# Nanobody variants against an F5/8 type C domain-containing protein

Target, an F5/8 type C domain-containing protein from Myida: MYDLAGKGGGASIVLATSNDQRHPPENMLDGSDDTFWSSTGLFPQEFILSFGNTADVQKVSITGYNIRHLQIEKSTSPDASSFEPVTEKDIPQTDGQLQVQDIDVRTKASYLRFVVDAGYDHFIAIYKLNVSGNA

Starting nanobody binder, numbered sequentially along the chain: QVQLQESGGGLVQAGGSLRLSCAASGNPRARALMGWYRQAPGKEREFVAAILDNGPASYADSVKGRFTISRDNAKNTVYLQMNSLKPEDTAVYYCASIVSQYWGQGTQVTVSS

Structure prediction before any mutation:
Amino acid sequence: MYDLAGKGGGASIVLATSNDQRHPPENMLDGSDDTFWSSTGLFPQEFILSFGNTADVQKVSITGYNIRHLQIEKSTSPDASSFEPVTEKDIPQTDGQLQVQDIDVRTKASYLRFVVDAGYDHFIAIYKLNVSGNA
Amino acid sequence: QVQLQESGGGLVQAGGSLRLSCAASGNPRARALMGWYRQAPGKEREFVAAILDNGPASYADSVKGRFTISRDNAKNTVYLQMNSLKPEDTAVYYCASIVSQYWGQGTQVTVSS
């Protein structure tokens, strides 16, 4: 069991709906506590994480800001298509602090699609994404 | 490290306005998401507003429509414009780096009825 999204693991963000040069989606995977991906437009905001192969995913941990509702979908196709729902989560509002949420995602996947369709205000940020499982 | 210095507090009558300033220096990454918190006597510190370095802002429900957070990145300064002040807004106001949860020494705002 290790972090499938960790540095050196081969994971990457292959699609994101926002890509501001100051806060690109790769910041979610760089292992830094002070870099983040931020939205640049309206909800929904989404991104697709690729593991490079089919993995047994157990848990997603997300460190973010202003996220209200998150949907997670998966795909085992070679081209990041045919996504199926896995789970969804209402994330509690925090008093101006970063949110840390562990989400059970017990599935096989080559890709995970994350859809944030609501926030607590008009922007979100995601500082870190950790995915525990086996490749 | 981040260095934060608040100013602009004072005594104001209900219905009045104040503008707080926060001079911020240090690690640019820790200053990317800045905010204001406040603490009234005998209460826990509460969130007021936050702003990203590229402009988007968020607010606590209790201050939406009355308070505006802004920033001038060239001056490394974050502002809180407080309008339609109420006695319940009386507190020490702290500028903060949201990520590091570091804040300055605070500036007193007192709203009299």

All structures and binding outcomes here are computed predictions, with no laboratory measurements behind them.

1. Binder Leu33 in CDR1 rests against target Tyr65 and Phe123, while in CDR2 Asn54 hydrogen-bonds to target Asp20 and Ser58 contacts target Asp121. What follows from swapping Leu33 to Trp, Asn54 to Lys and Ser58 to His? Result: The variant is predicted to diminish binding greatly, and the starting design remains the baseline. No reliable bound arrangement emerges. Three larger side chains may crowd the interface, but their effects cannot be separated.

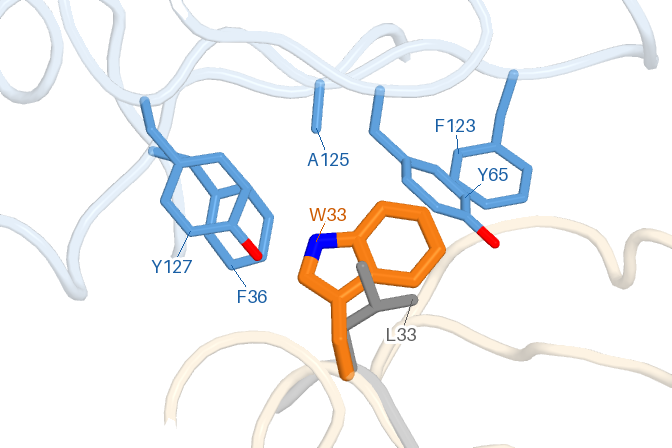
Leu33 to Trp on the baseline pose, with the old side chain gray, the new one orange, and target residues including Tyr65 and Phe123 blue. Here and below, any dashes link polar atoms that lie close in one sampled model; only those that persist from model to model count as bonds in the text.

2. What happens with binder Leu33 to Lys alone, at the position facing the rings of target Tyr65 and Phe123? Result: This swap is expected to hurt badly and is dropped. The binder cannot be placed with confidence. A likely reason is that burying a charge among these aromatic side chains costs more than it returns.

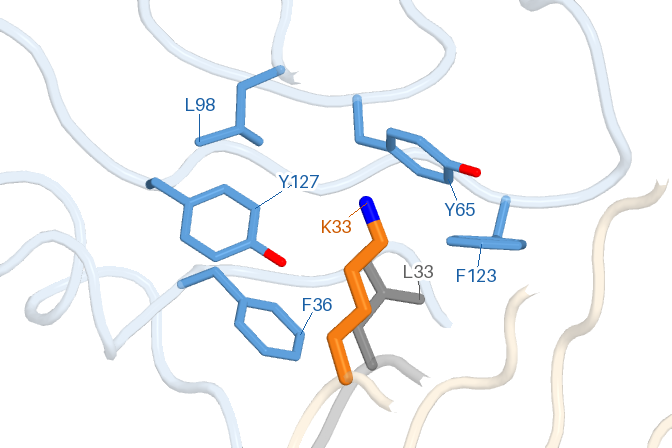
Leu33 to Lys, with target Phe36, Tyr65, Phe123 and Tyr127.

3. Binder Ala32 in CDR1 sets its methyl group against target Phe36. How does Ala32 to Val fare? Result: It is far inferior by the score and yields no trustworthy complex, so Ala32 stays. Both residues are nonpolar, which suggests a problem of shape: there may be no room for a branched side chain beside the ring.

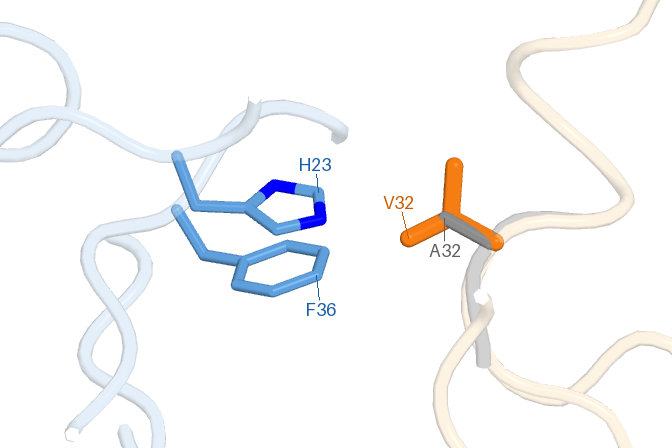
Ala32 to Val on the baseline pose, with target His23 and Phe36.

4. Binder Arg29 in CDR1 touches target Asp34 and Thr35 and forms a salt bridge with that aspartate. What does Arg29 to Asp do? Result: The swap is predicted to boost binding, and this variant becomes the baseline. Asp29 still touches target Asp34, but the salt bridge and the Thr35 contact are gone. These contacts do not explain the gain; perhaps a short side chain suits the loop better.

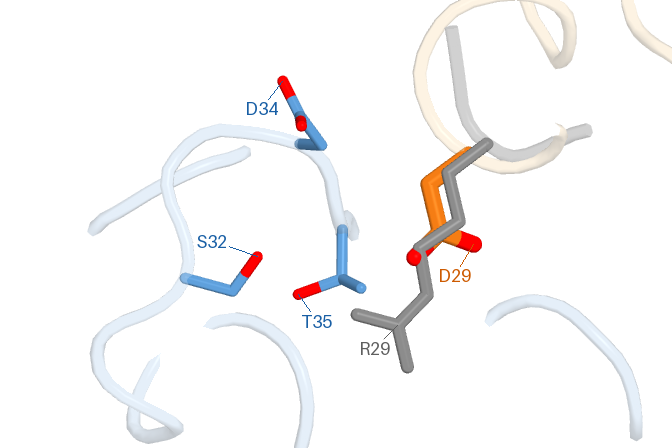
Arg29 to Asp, with target Ser32, Asp34 and Thr35.

5. Binder Ser58 in CDR2 now lies against target Asp121 and Phe123. What is the effect of Ser58 to Asp? Result: On this baseline it is expected to hurt severely, and Ser58 is retained. The modelled binding position is uncertain. Repulsion from target Asp121 is a plausible cost, although its weight may depend on how the surrounding residues position the new carboxylate.

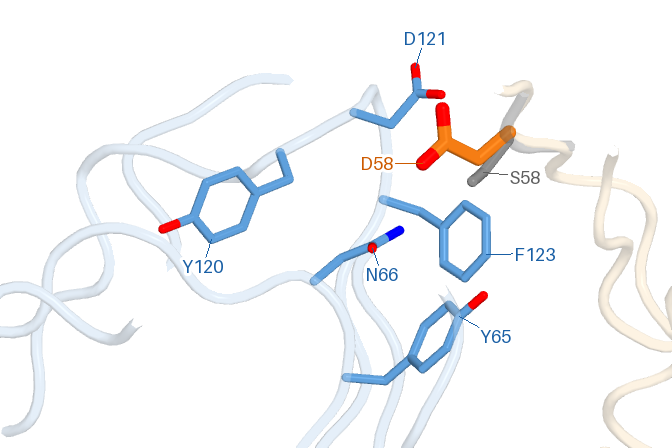
Ser58 to Asp on the baseline pose, with target Tyr65, Asn66, Asp121 and Phe123.

6. Binder Asn27 in CDR1 hydrogen-bonds to target Asp34. In CDR2, Leu52 sits against target Phe36 and Phe123, and Ala57 grazes target Asp121 and Phe123. How do Asn27 to Leu, Leu52 to Gln and Ala57 to Leu perform together? Result: The variant is far inferior by the score, lacks a dependable docking and is set aside. Removing a hydrogen-bonding group, making a nonpolar contact polar and adding bulk could each contribute.

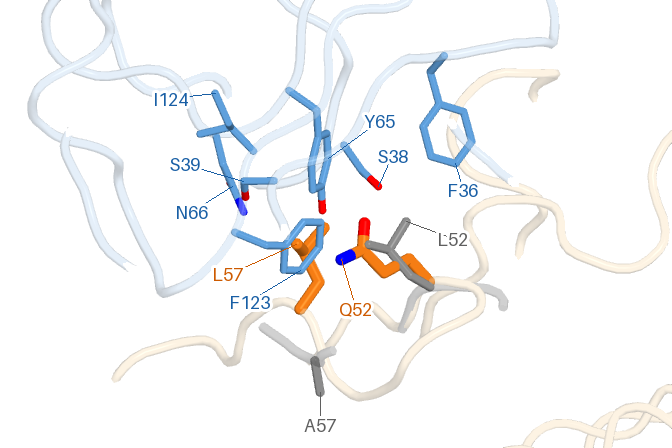
Leu52 to Gln and Ala57 to Leu on the baseline pose, with target Phe36, Tyr65, Asn66 and Phe123.

7. Binder Leu33 still contacts target Tyr65 and Phe123. What comes of Leu33 to Phe? Result: Made alone here, the swap is predicted to diminish binding, so the baseline keeps leucine. Phe33 meets the same two rings, while the backbone hydrogen bond between binder Tyr59 and target Asp121 disappears. In this setting the larger residue may shift the binder without gaining a new partner.

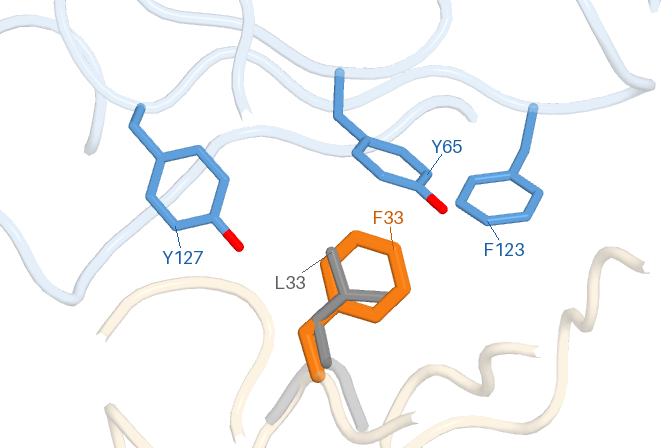
Leu33 to Phe, with target Tyr65, Phe123 and Tyr127.

8. Binder Asp29 touches target Asp34. How does Asp29 to Phe compare with the baseline? Result: It is expected to hurt greatly and is not kept. Phe29 reaches both Asp34 and Thr35 on the target, so broader contact is no guarantee of improvement. A large hydrophobic ring is probably a poor match for this polar loop.

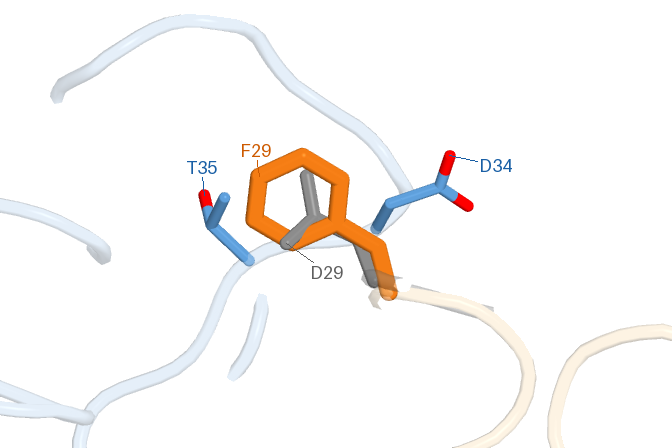
Asp29 to Phe, with target Asp34 and Thr35.

9. Binder Ala57 in CDR2 makes only glancing contact with target Asp121 and Phe123. What does Ala57 to Glu bring? Result: The variant is inferior by the score, and Ala57 remains. Glu57 merely brushes target Asp121, His122 and Phe123. Elsewhere, binder Asp29 reaches target Thr35 and binder Ser58 gains a hydrogen bond to target Asp121. The cost of an extra negative charge near that aspartate may outweigh these additions.

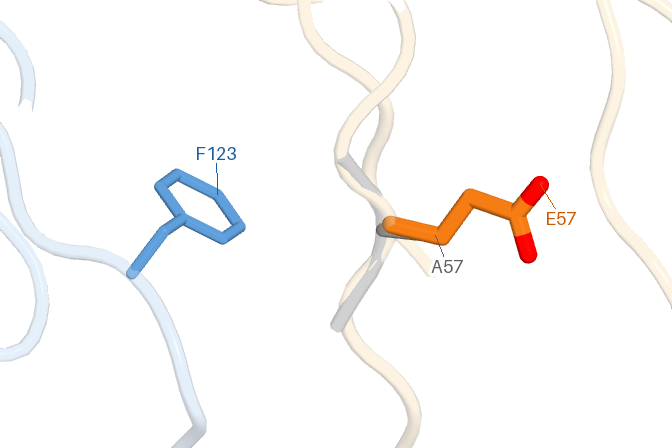
Ala57 to Glu, with target Phe123.

10. With binder Asp29 lying against target Asp34, what happens on swapping Asp29 to Lys? Result: The swap is predicted to diminish binding, leaving the baseline as it is. Lys29 contacts target Asp34 and Thr35 without a salt bridge, and binder Gln101 now meets target Gln97. Arginine, phenylalanine and lysine all trail aspartate here, which suggests that compactness matters more than opposite charge.

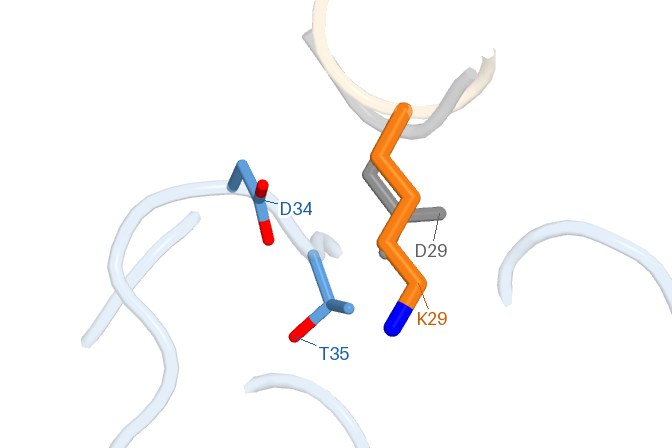
Asp29 to Lys, with target Asp34 and Thr35.

11. Binder Leu52 in CDR2 leans on target Phe36 and Phe123. What is the outcome of Leu52 to Ile? Result: This swap is expected to help and joins the baseline. Ile52 keeps both rings and adds target His23. Binder Leu33 gains target Phe36 and Tyr127, and binder Asp29 gains target Thr35. Binder Asp53 loses its backbone hydrogen bond with target Arg22, and binder Asn54 its hydrogen bond with target Asp20. Branching closer to the backbone may seat the binder more snugly on the aromatic patch.

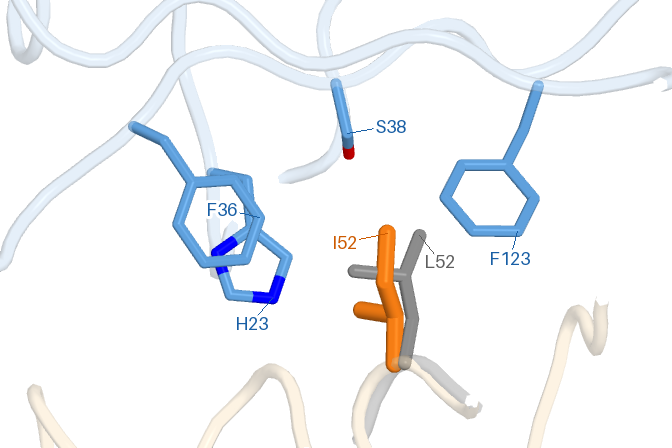
Leu52 to Ile, with target His23, Phe36, Ser38 and Phe123.

12. Binder Leu33 now touches target Phe36, Tyr65, Phe123 and Tyr127. In CDR2, Asp53 hydrogen-bonds to target His23, and Tyr59 has a backbone hydrogen bond with target Asp121. What do Leu33 to Phe, Asp53 to Gly and Tyr59 to Phe do together? Result: The combination is predicted to diminish binding sharply and is discarded. It gives no convincing bound structure. Glycine removes a polar partner and may loosen the loop, but no one swap can be blamed.

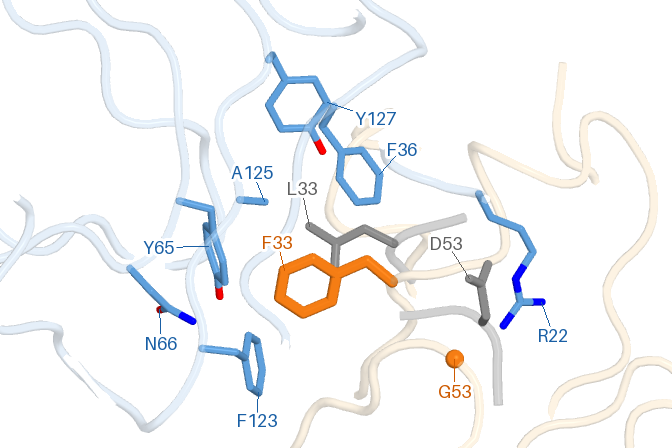
Leu33 to Phe and Asp53 to Gly, with target Arg22, Phe36, Tyr65, Phe123 and Tyr127.

13. Binder Pro56 in CDR2 rests on target Phe123. How does Pro56 to Ala turn out? Result: The variant is superior by the score and takes over as the baseline. Ala56 holds the same contact. Binder Asn54 recovers its hydrogen bond to target Asp20, while binder Ile52 loses touch with target His23. Removing proline's backbone constraint may let the loop settle more comfortably.

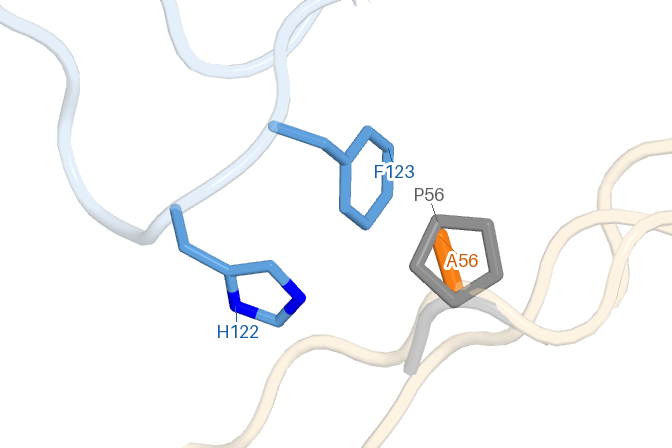
Pro56 to Ala, with target His122 and Phe123.

14. Binder Arg31 in CDR1 has no persistent contact with the target. What follows from Arg31 to Leu? Result: Predicted binding is essentially unchanged, and the baseline keeps Arg31. Leucine finds no lasting partner either, which probably explains why such different side chains perform alike.

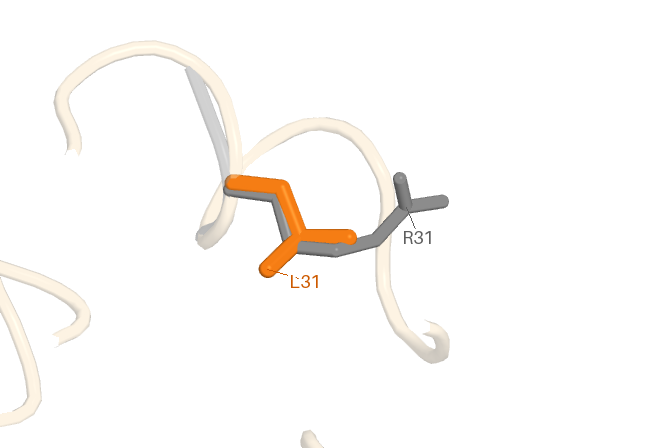
Arg31 to Leu, with no target residue near enough to draw.

15. Binder Ala56 contacts target Phe123. What is the effect of Ala56 to Phe? Result: The swap is expected to hurt, so alanine stays. Phe56 keeps that contact and extends to target Thr40. With alanine ahead of both proline and phenylalanine, this position seems to prefer a small residue that leaves the loop free to adjust.

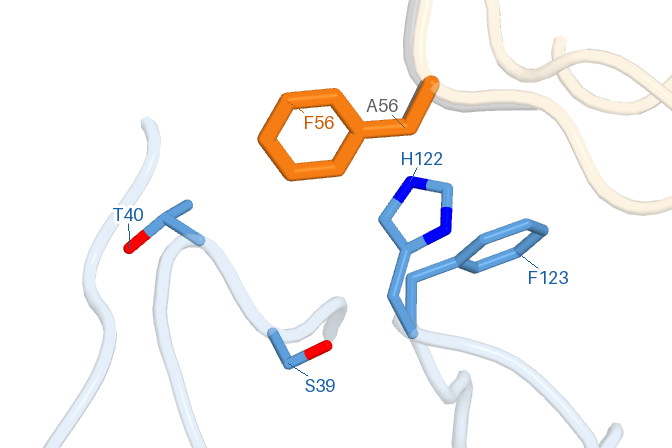
Ala56 to Phe, with target Ser39, Thr40, His122 and Phe123.

16. Binder Leu33 sits among target Phe36, Tyr65, Phe123 and Tyr127. Binder Ser58 hydrogen-bonds to target Asn66 and Asp121 and touches Phe123, while binder Val99 in CDR3 contacts target Leu98 and Tyr127. How do Leu33 to Phe, Ser58 to Asp and Val99 to Asp fare together? Result: They are predicted to boost binding, and all three enter the baseline. Phe33 keeps the same aromatic partners. Asp58 hydrogen-bonds to target Tyr65 and Asn66 and lies against Tyr65, Phe123 and the like-charged Asp121. Asp99 retains target Leu98 and sits near another negative charge, target Asp34. Binder Ile52 regains target His23 and binder Ile98 adds target Tyr127, but binder Tyr59 loses its backbone bond with target Asp121. The swaps at 33 and 58 each score worse alone on an earlier baseline, so the gain may reflect cooperation, Asp99, or the presence of Ile52 and Ala56.

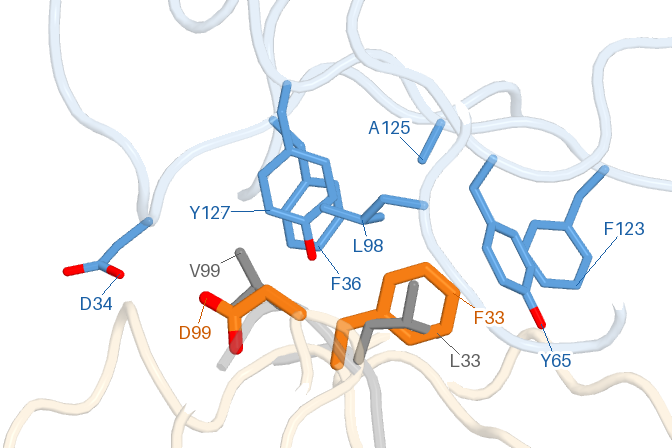
Leu33 to Phe and Val99 to Asp, with target Asp34, Phe36, Tyr65, Leu98, Phe123 and Tyr127.

17. Binder Phe33 contacts target Phe36, Tyr65, Phe123 and Tyr127. What does Phe33 to Asp do? Result: The variant is far inferior by the score, with no reliable placement on the target, and Phe33 is kept. As with lysine at this position, the likely cost is a charge in an aromatic pocket, here compounded by lost nonpolar surface.

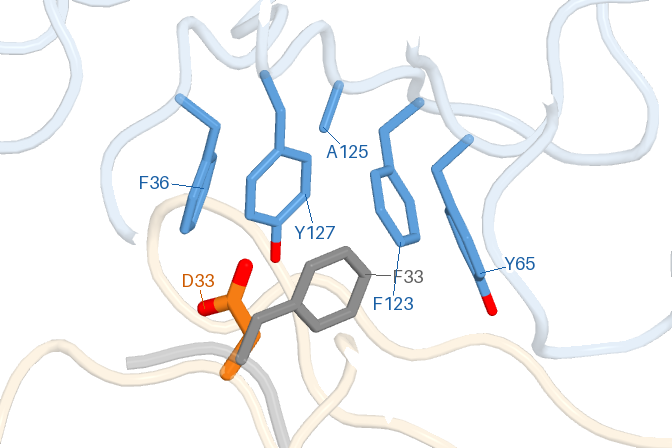
Phe33 to Asp on the baseline pose, with target Phe36, Tyr65, Phe123 and Tyr127.

18. Binder Ile98 in CDR3 presses against target Tyr65 and Tyr127. What comes of Ile98 to Thr? Result: It is expected to hurt severely and is not adopted. The bound arrangement becomes uncertain. Threonine branches like isoleucine but is smaller and polar, so it probably covers the two rings less well.

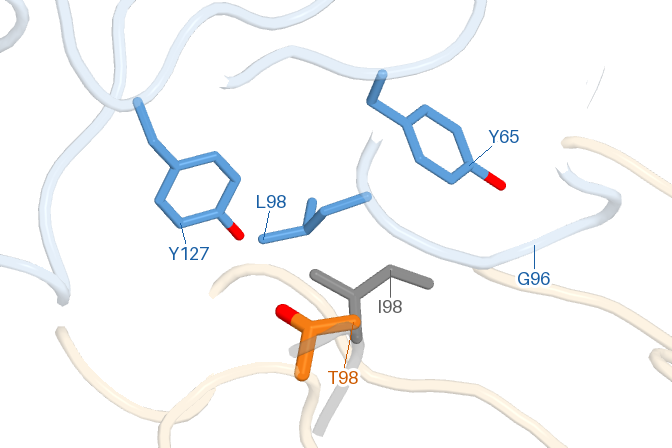
Ile98 to Thr on the baseline pose, with target Tyr65, Gly96, Leu98 and Tyr127.

The best design overall is variant 16: QVQLQESGGGLVQAGGSLRLSCAASGNPDARAFMGWYRQAPGKEREFVAAIIDNGAADYADSVKGRFTISRDNAKNTVYLQMNSLKPEDTAVYYCASIDSQYWGQGTQVTVSS

It carries Arg29 to Asp, Leu33 to Phe, Leu52 to Ile, Pro56 to Ala, Ser58 to Asp and Val99 to Asp. It is far superior to the starting design by the score, and its interface is modelled with confidence.

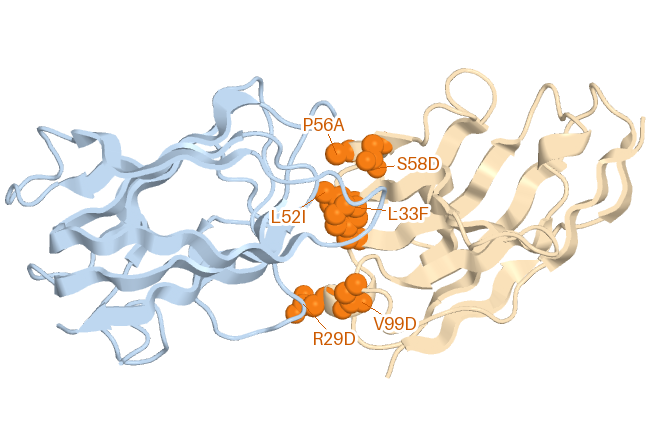
The whole final complex, with the target pale blue, the binder pale orange and the side chains that differ from the start as orange spheres.

The predictions favor a binder that covers the target's aromatic patch of Phe36, Tyr65, Phe123 and Tyr127 with closely fitting nonpolar side chains. On the binder, that means alanine at 32 and 56, isoleucine at 52 and 98, and leucine or phenylalanine at 33. Phenylalanine comes out ahead only alongside Asp58 and Asp99, with Ile52 and Ala56 already in place.

Around that patch, the favored design is mostly polar. Binder Asn27 and a compact Asp29 meet target Asp34, binder Asp53 pairs with target Arg22 and His23, binder Asn54 bonds to target Asp20, and binder Asp58 bonds to target Tyr65 and Asn66. The binder's framework residues Tyr37 and Phe47 meet the target loop at Gly96, though no variant tests them.

The predictions argue against charge at binder position 33, threonine at 98, added bulk at 32 or 56, long or aromatic side chains at 29, and glutamate at 57. They also favor judging an acidic residue such as Asp58 together with its neighbors, since neither charge pairing nor added contact reliably signals a better design against this target.